Substitutions in a minibinder against an Asp23/Gls24 family protein

The target is an Asp23/Gls24 family envelope stress response protein from Actinomycetes.

Target sequence: MAARVAQAVERTPGVVGLHGGRFGEVATYRPGGRIAGVRLGETAQVHVVVEYGTRVPDVAAAVRDAVAPLVDTPVDVTVEDVAAPGATSTRPDAEPPSPTDHPSGRTS

Starting binder sequence: SSEEERLLEMEELKRRLEYLRNQRFSAKDKEMMKKLAERFKERVERVKKINPELGEEMERILRDIERKIDRLQ

Modelled complex:
């Protein structure tokens, strides 16, 4: 469930990404790893970074609309930051690369 | 250098503040925008310690944002 919520958020126009909160406290933990910025309980808590140059409240509303069909609870969207698309700030390290033909890299 | 990277990050933060100052939002958005402004306030205070002239300029922009938020019903 949390992974479907995260995917819907990430696909929403104007979202740079999910944000785990100031201390990483907003997350869902599961055997496959940590999903930052999503916590499901009495509400569906979603924390996001919004794209620079968009209208922040409009993006937040779009996120809420994208998540609402996936959950049975109210949706609570928090905007943590605004950033440029593709900014190299902090990235969650739970996102592995796609290693279908990963070269071994440089080893002696 | 890391000093050049730090300055670029602080100038980028100023641009984010200018963008937020240009936002139009309604009373429904007040709490969301207050939280966002508070997160920027912490960063502006750090910039003031490193580069006081830039930080004071950013603080002026932040005050404009806070006034817009306070005018919401």
């Amino acid at each position: 469930m949390a992974a479907r919520v995260a995917q819907a958020v990430e696909r929403t126009p104007g979202v740079v990404g999910l944000h785990g909160g100031r201390f990483g406290e907003v997350a869902t933990y599961r055997p496959g790893g940590r999903i930052a910025g999503v916590r499901l309980g009495e509400t569906a808590q979603v924390h996001v970074v919004v794209e620079y140059g968009t209208r922040v409240p409009d993006v937040a509303a779009a996120v809420r609309d994208a998540v609402a069909p996936l959950v049975d609870t109210p949706v609570d969207v928090t905007v943590e930051d605004v950033a440029a698309p593709g900014a190299t700030s902090t990235r969650p390290d739970a996102e592995p690369p796609s290693p279908t033909d990963h070269p071994s890299g440089r080893t002696s | 250098s890391s000093e050049e990277e730090r300055l670029l990050e602080m100038e980028e933060l100023k641009r984010r503040l200018e963008y937020l100052r240009n936002q139009r939002f309604s009373a429904k958005d007040k709490e969301m925008m207050k939280k966002l402004a508070e997160r920027f306030k912490e960063r502006v205070e750090r910039v003031k310690k490193i580069n006081p002239e830039l930080g004071e300029e950013m603080e002026r922009i932040l005050r404009d944002i806070e006034r817009k938020i306070d005018r919401l019903q």

All structures and binding effects described here are computed predictions, not measurements.

Candidate 1. Is the binder substitution F40R predicted to weaken or strengthen binding?

Result: It weakens predicted binding. An aromatic side chain in the binder's second helix becomes positively charged. Neither version has a reliable placement on the target, so contacts cannot explain the loss. The starting design remains the baseline, meaning the best design so far.

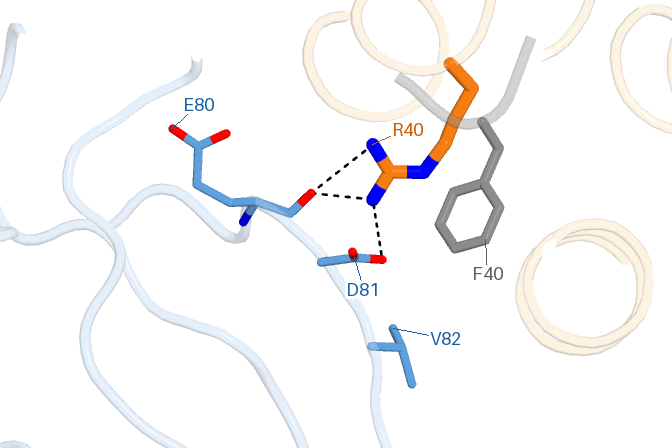
F40R is shown with target E80, D81 and V82, with the old side chain gray, the new one orange and the target's residues blue. The close-ups each come from a single predicted structure, whose polar contacts are dashed; the text goes by what most predictions agree on, which may be fewer bonds.

Candidate 2. Would E9R be expected to bind any differently from the baseline?

Result: No, predicted binding is essentially the same. Reversing this charge in the first helix leaves the binder's placement uncertain, and the substitution is not kept.

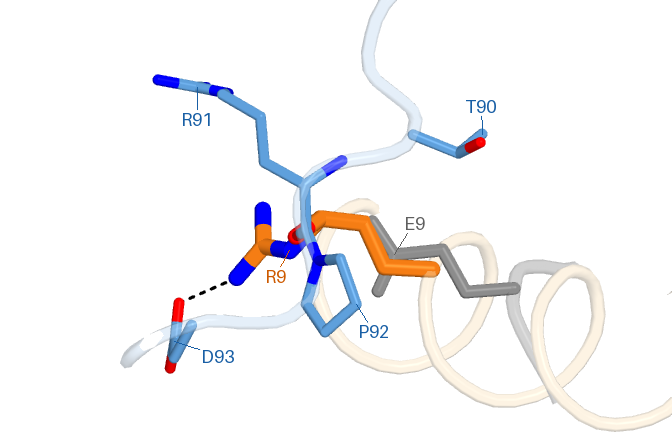
E9R is shown with target T90, R91, P92 and D93.

Candidate 3. Does E42V damage modelled binding?

Result: It doesn't; modelled binding is stable. Trading an acid in the second helix for a small, branched hydrophobic residue produces no settled interface. The baseline stays.

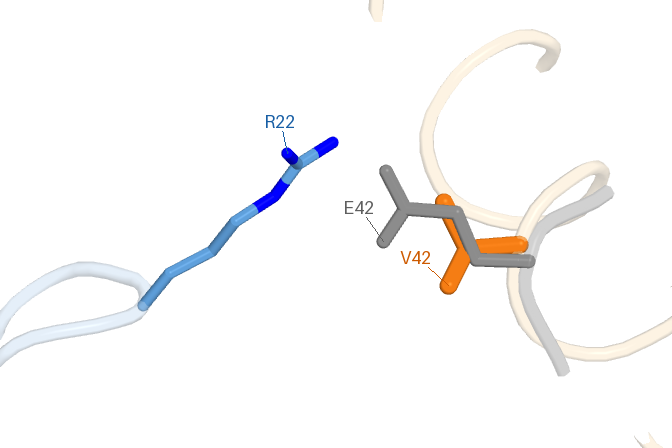
E42V is shown with target R22.

Candidate 4. With L20M and F25W together, is predicted binding increased, decreased or unchanged?

Result: About unchanged. Position 20 in the first helix becomes more flexible, and position 25 in the connecting loop gains a larger ring. Both remain hydrophobic, no clear binding arrangement emerges, and neither substitution is kept.

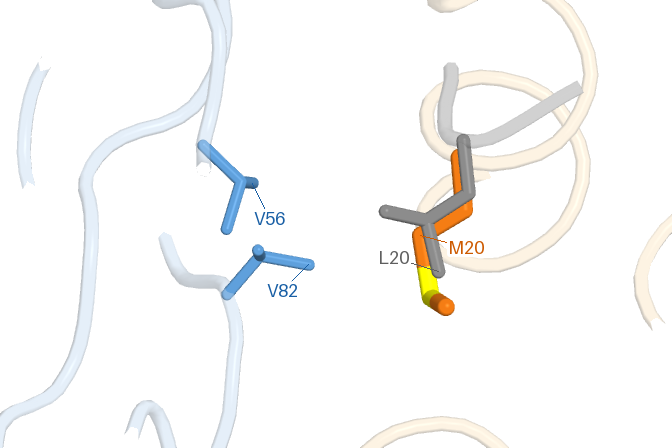
L20M is shown with target V56 and V82.

Candidate 5. Up, down or flat: where do R15Y, Y19L and R39N take computed binding?

Result: Down. The binder loses a positive charge from each helix, gains a ring at 15 and loses one at 19. There are no dependable contacts to interpret, and the baseline stays.

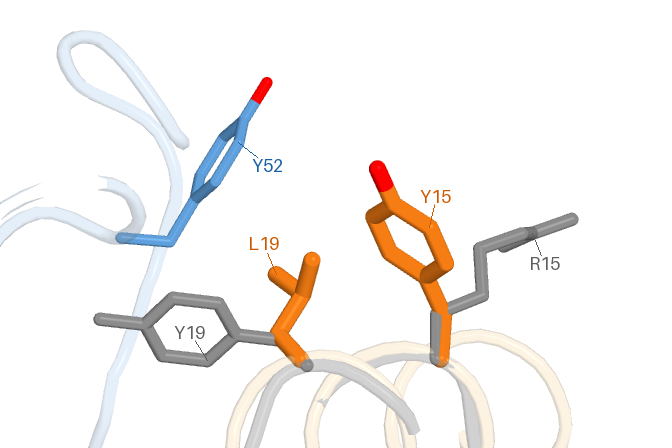
Y19L and R15Y are shown with target Y52, with the old binder laid onto the new pose.

Candidate 6. Are R39Y and R43N predicted to weaken or strengthen binding?

Result: They weaken predicted binding and are dropped. Two arginines a turn apart on the second helix become neutral. Their charge may matter, but neither version docks clearly enough to show how.

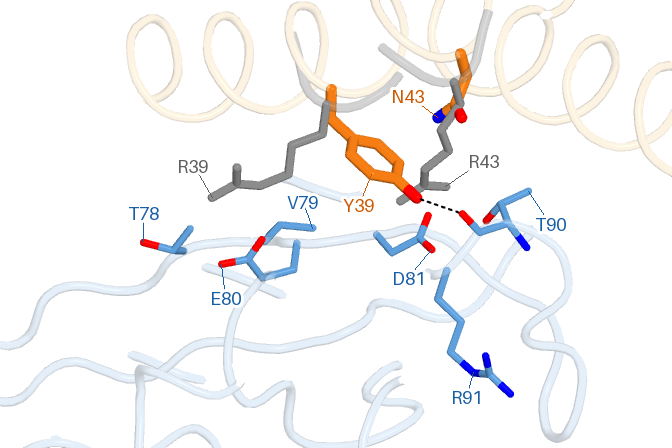
R39Y and R43N are shown with target T78, V79, E80, D81, T90 and R91.

Candidate 7. Would L36E be expected to bind any differently from the baseline?

Result: Yes, it is expected to bind more weakly, so L36 stays. A carboxylate is costly to bury where a leucine would sit comfortably, though without a settled interface that is only a possible reason at this second-helix position.

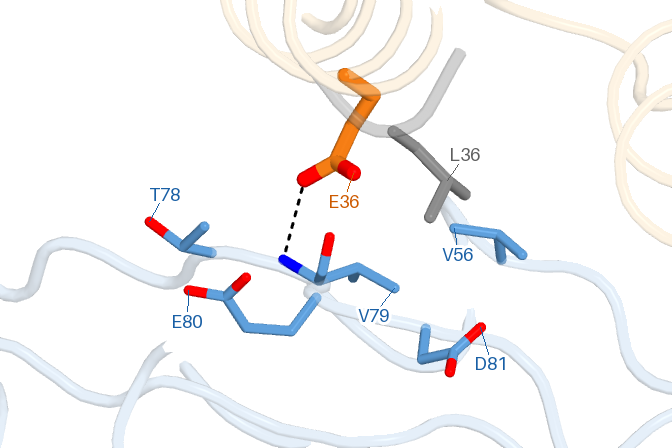
L36E is shown with target V56, T78, V79, E80 and D81.

Candidate 8. Do Y19G, Q23D and D29L damage modelled binding?

Result: They do; modelled binding suffers. The first helix loses a ring to helix-destabilizing glycine, the loop gains an acid and the second helix loses one. Placement remains uncertain, the effects cannot be separated, and none is kept.

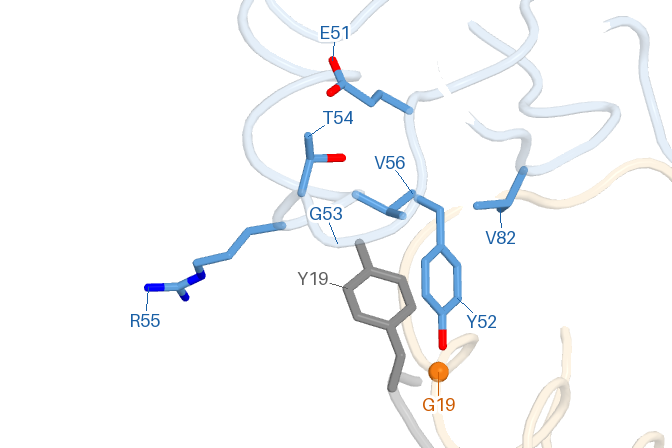
Y19G is shown with target residues E51 through V56 and V82.

Candidate 9. With R16K, is predicted binding increased, decreased or unchanged?

Result: Increased, and R16K enters the baseline. The binder now has a well-defined position on the target. K16, in the first helix, forms a salt bridge with target D81, hydrogen bonds to the backbone of target V82 and lies against target Y52, D81 and V82. Its own backbone hydrogen bonds to target Y52. Since arginine is also positive, the likely difference is shape: lysine's compact amino group may fit where a broad guanidinium does not.

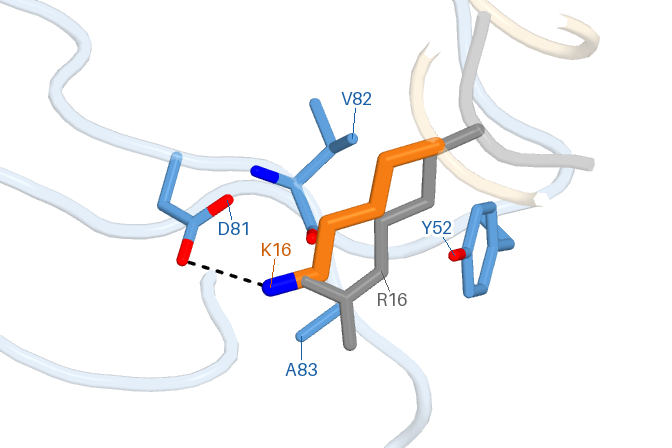
R16K is shown with target Y52, D81, V82 and A83.

Candidate 10. Up, down or flat: where do K16Y, Y19V and R43N take computed binding?

Result: Far down, and the baseline stays. The binder no longer docks reliably. In the baseline, K16 and R43 both form salt bridges with target D81, while Y19 rests on target Y52 and V82 and hydrogen bonds to the backbone of target G53 and T54. Removing both charges and shortening residue 19 probably undermines this whole patch.

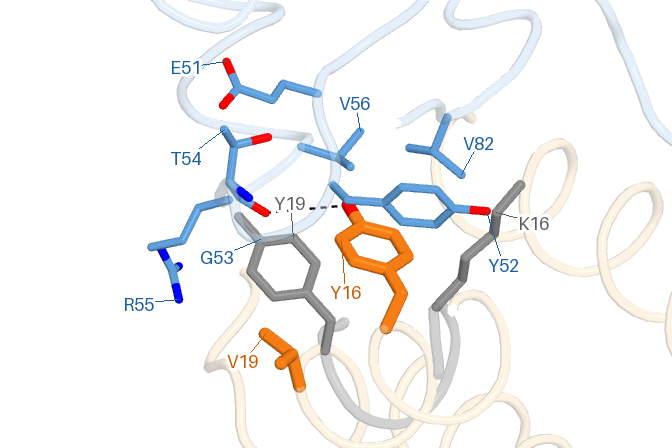
K16Y and Y19V are shown with target residues E51 through V56 and V82.

Candidate 11. Are E9R and R39I predicted to weaken or strengthen binding?

Result: They strengthen predicted binding, and both are carried forward. R9 grazes target R91 and P92, whereas E9 has no lasting contact. I39 gives up arginine's salt bridge with target E80 but still lies against that residue, and binder E42 loses its packing against target R22. These contacts do not readily explain the gain. E9R alone makes little difference in candidate 2, but that baseline has no settled interface, so R39I cannot take sole credit.

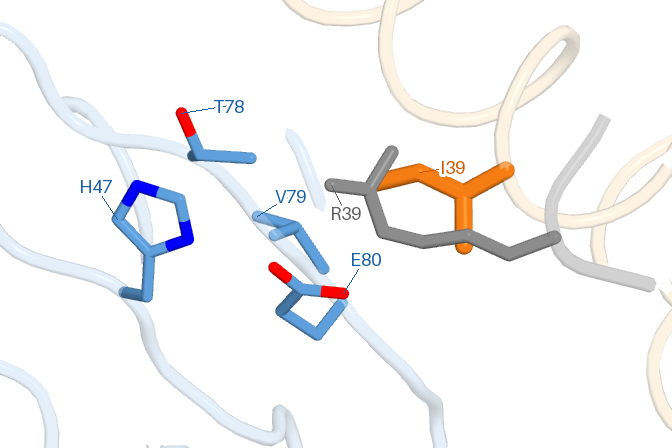
R39I is shown with target H47, T78, V79 and E80.

Candidate 12. Would a binder with R9E, Y19W and K35R be expected to bind any differently from the baseline?

Result: Yes, it is expected to bind more weakly and is set aside. W19 covers target Y52, G53, V56 and V82 but lacks tyrosine's hydrogen bonds. R35, in the second helix, turns a glancing contact with target T78 into a hydrogen bond, while position 9 loses its faint contacts. Elsewhere, binder Q23 loses its hydrogen bond to the backbone of target V56, and binder M32 and L36 come away from target V79 and E80, respectively. The larger side chains may be disturbing the surrounding fit.

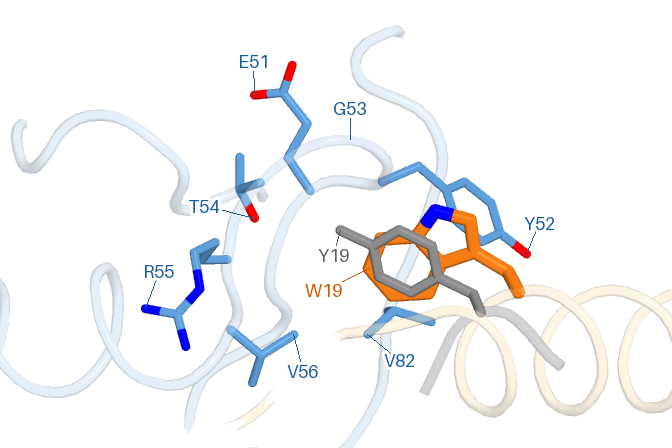
Y19W is shown with target residues E51 through V56 and V82.

Candidate 13. Do F25Y and L36K damage modelled binding?

Result: They do; modelled binding suffers badly, and neither is kept. In the baseline, F25 rests on target P57 and L36 on target V79 and E80; the candidate has no dependable placement. Together with L36E, this suggests that position 36 tolerates neither charge, although the new hydroxyl at 25 may contribute.

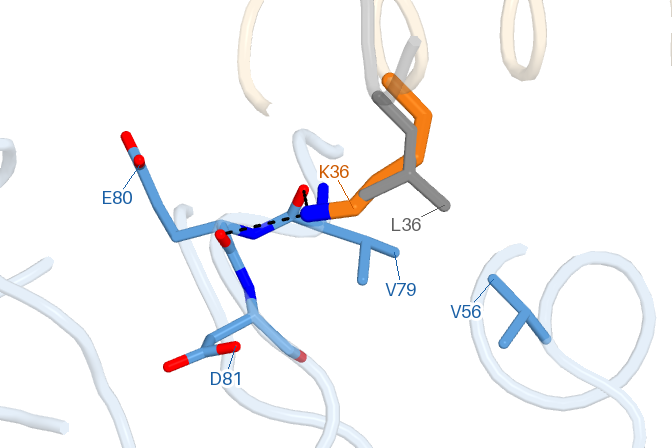
L36K is shown with target V56, V79, E80 and D81.

Candidate 14. With I39Y and F40R, is predicted binding increased, decreased or unchanged?

Result: Greatly decreased, so the baseline stays. I39 and F40 lie against target E80 and D81, respectively, and replacing them leaves no clear interface. Arginine might seem a natural partner for target D81, yet F40R also fares worse alone in candidate 1. The ring may provide packing that a charge cannot replace, while the share due to I39Y is unknown.

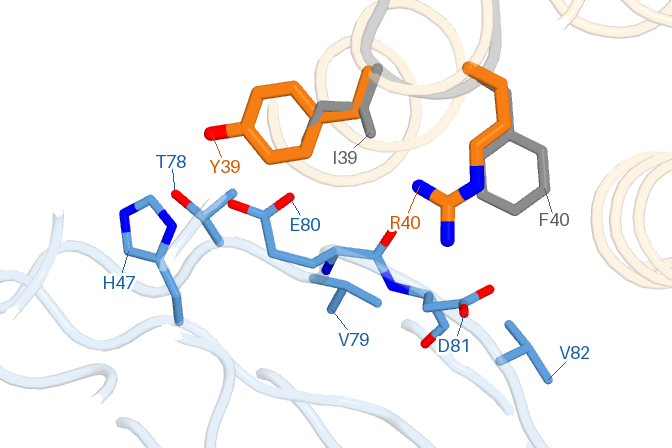
I39Y and F40R are shown with target H47 and T78 through V82, with the candidate laid onto the earlier design's pose.

Candidate 15. Up, down or flat: where do K16S, D29E and K35M take computed binding?

Result: Sharply down, and all are dropped. The binder's placement becomes uncertain. Serine lacks the reach and charge with which K16 engages target D81, a plausible cause. However, D29E also lengthens a side chain that pairs with target R55 and rests on target P57, and K35M removes a charge near target T78.

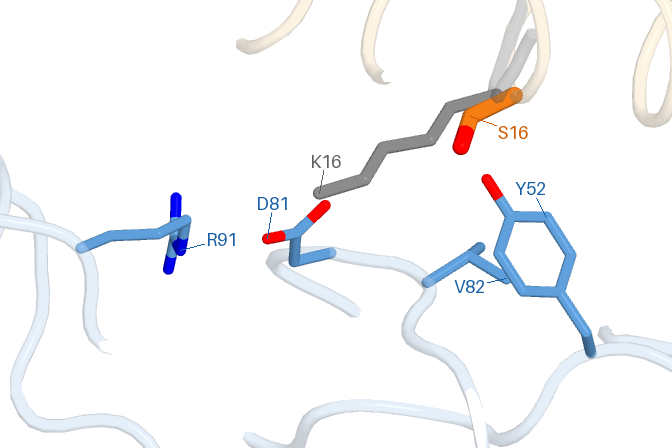
K16S is shown with target Y52, D81, V82 and R91, with the candidate laid onto the earlier design's pose.

Candidate 16. Is F25L predicted to weaken or strengthen binding?

Result: It greatly strengthens predicted binding and joins the baseline. Leucine keeps the loop's contact with target P57. Binder M33 now reaches that proline too, while binder L36 loses contact with target E80. A smaller hydrophobic residue may let the loop and second helix settle more closely around the proline, consistent with the lack of improvement in candidates carrying tryptophan or tyrosine here.

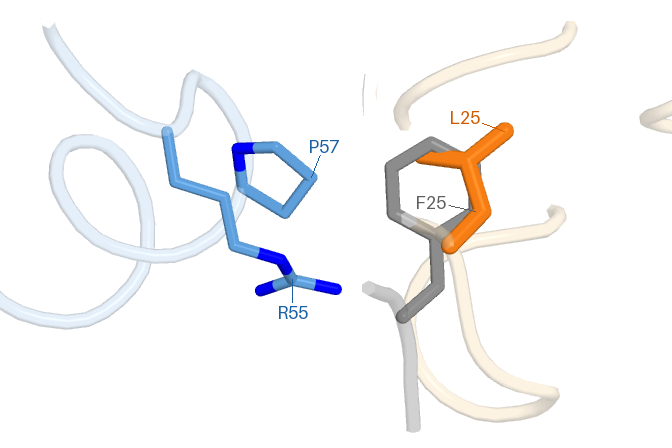
F25L is shown with target R55 and P57.

Candidate 17. Would a binder with Y19F, S26E and E38A be expected to bind any differently from the baseline?

Result: Yes, it is expected to bind more strongly, and all three are kept. The binder shifts on the target. F19 gives up the hydrogen bonds to the backbone of target G53 and T54, retains packing with target Y52, G53 and V82, and adds target V56. Loop residue 26 only brushes target R55 before and after, and second-helix residue 38 has no persistent contact in either form. Tyrosine's hydrogen bonds appear dispensable, but the gain cannot be assigned to one substitution.

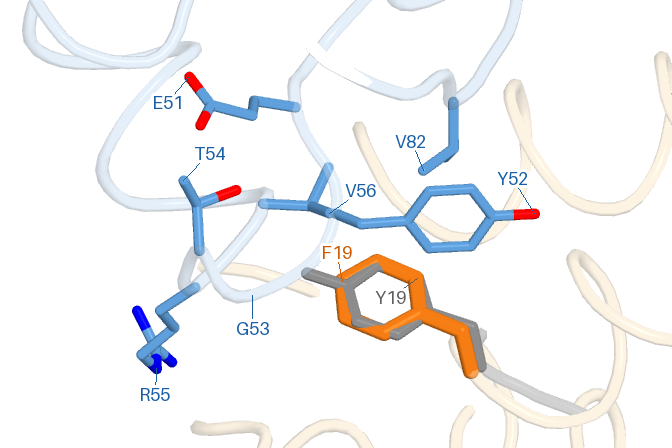
Y19F is shown with target residues E51 through V56 and V82.

Candidate 18. Do Q23R and I50R damage modelled binding?

Result: They do; modelled binding suffers severely, and the baseline stays. Q23 reaches from the loop to hydrogen bond with the backbone of target T54 and V56 and nestles against that valine, whereas R23 merely skims target G53 and T54. Glutamine's amide can both donate and accept hydrogen bonds, which probably suits exposed backbone. Second-helix position 50 has no sustained target contact either way, but I50R could affect the binder's fold.

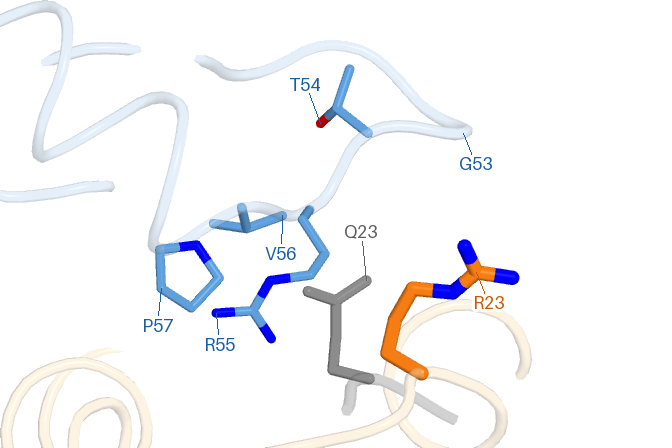
Q23R is shown with target G53, T54, R55, V56 and P57.

Candidate 19. With R6Q, is predicted binding increased, decreased or unchanged?

Result: Essentially unchanged, and R6Q is not kept. Neither side chain at this first-helix position holds a contact with the target, which probably explains why the charge matters little.

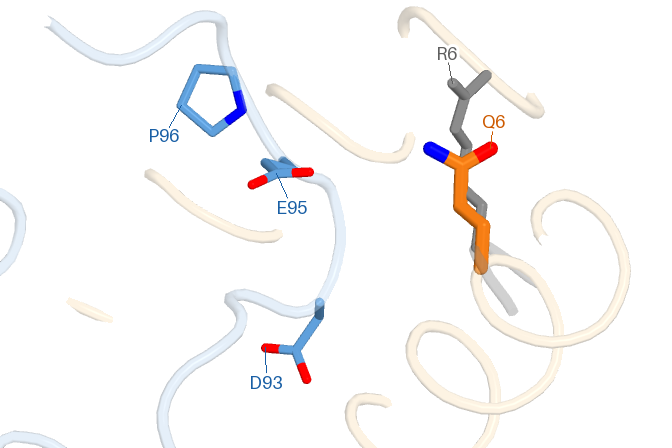
R6Q is shown with target D93, E95 and P96.

The best design overall is candidate 17, which carries E9R, R16K, Y19F, F25L, S26E, E38A and R39I. Its predicted binding is far better than that of the starting design, and its interface is modelled with confidence.

Final binder sequence: SSEEERLLRMEELKRKLEFLRNQRLEAKDKEMMKKLAAIFKERVERVKKINPELGEEMERILRDIERKIDRLQ

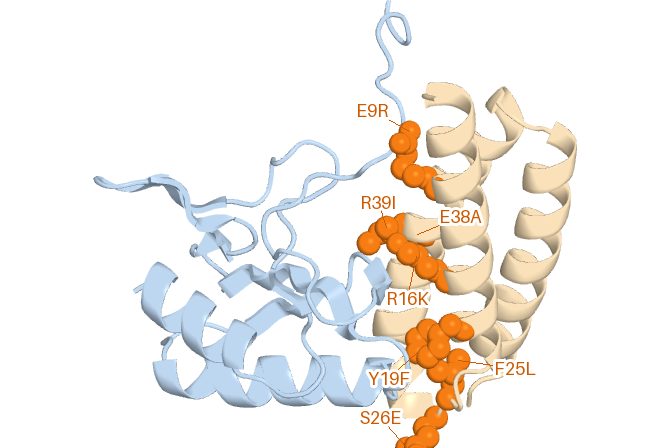
The whole final complex is shown with the target pale blue, the binder pale orange and the side chains that differ from the start as orange spheres.

For this target, the predictions favor lysine at binder position 16, meeting target D81 and the backbone of target V82, with binder R43 pairing with the same aspartate. They favor a phenyl ring at 19 over target Y52, G53, V56 and V82, and glutamine at 23 to bond with the backbone of target T54 and V56. Leucine is preferred to phenylalanine at 25, although in the final model it is binder M32 and M33 that cover target P57. Hydrophobic binder residues L36, I39 and F40 line up along target V79, E80 and D81.

Around this packing, the predicted interface uses complementary charges: binder D29 with target R55, binder K35 with target D76, and binder E42 with target R22. Binder R46 also lies near target R22, a possible repulsion that remains untested. The predictions argue most directly against arginine at binder positions 16 and 40 and glutamate at 36. With less certainty, because other substitutions accompany them, they also disfavor losing the positive charge at 16 or 43, tryptophan or a nonaromatic residue at 19, arginine at 23, lysine at 36 and tyrosine at 39.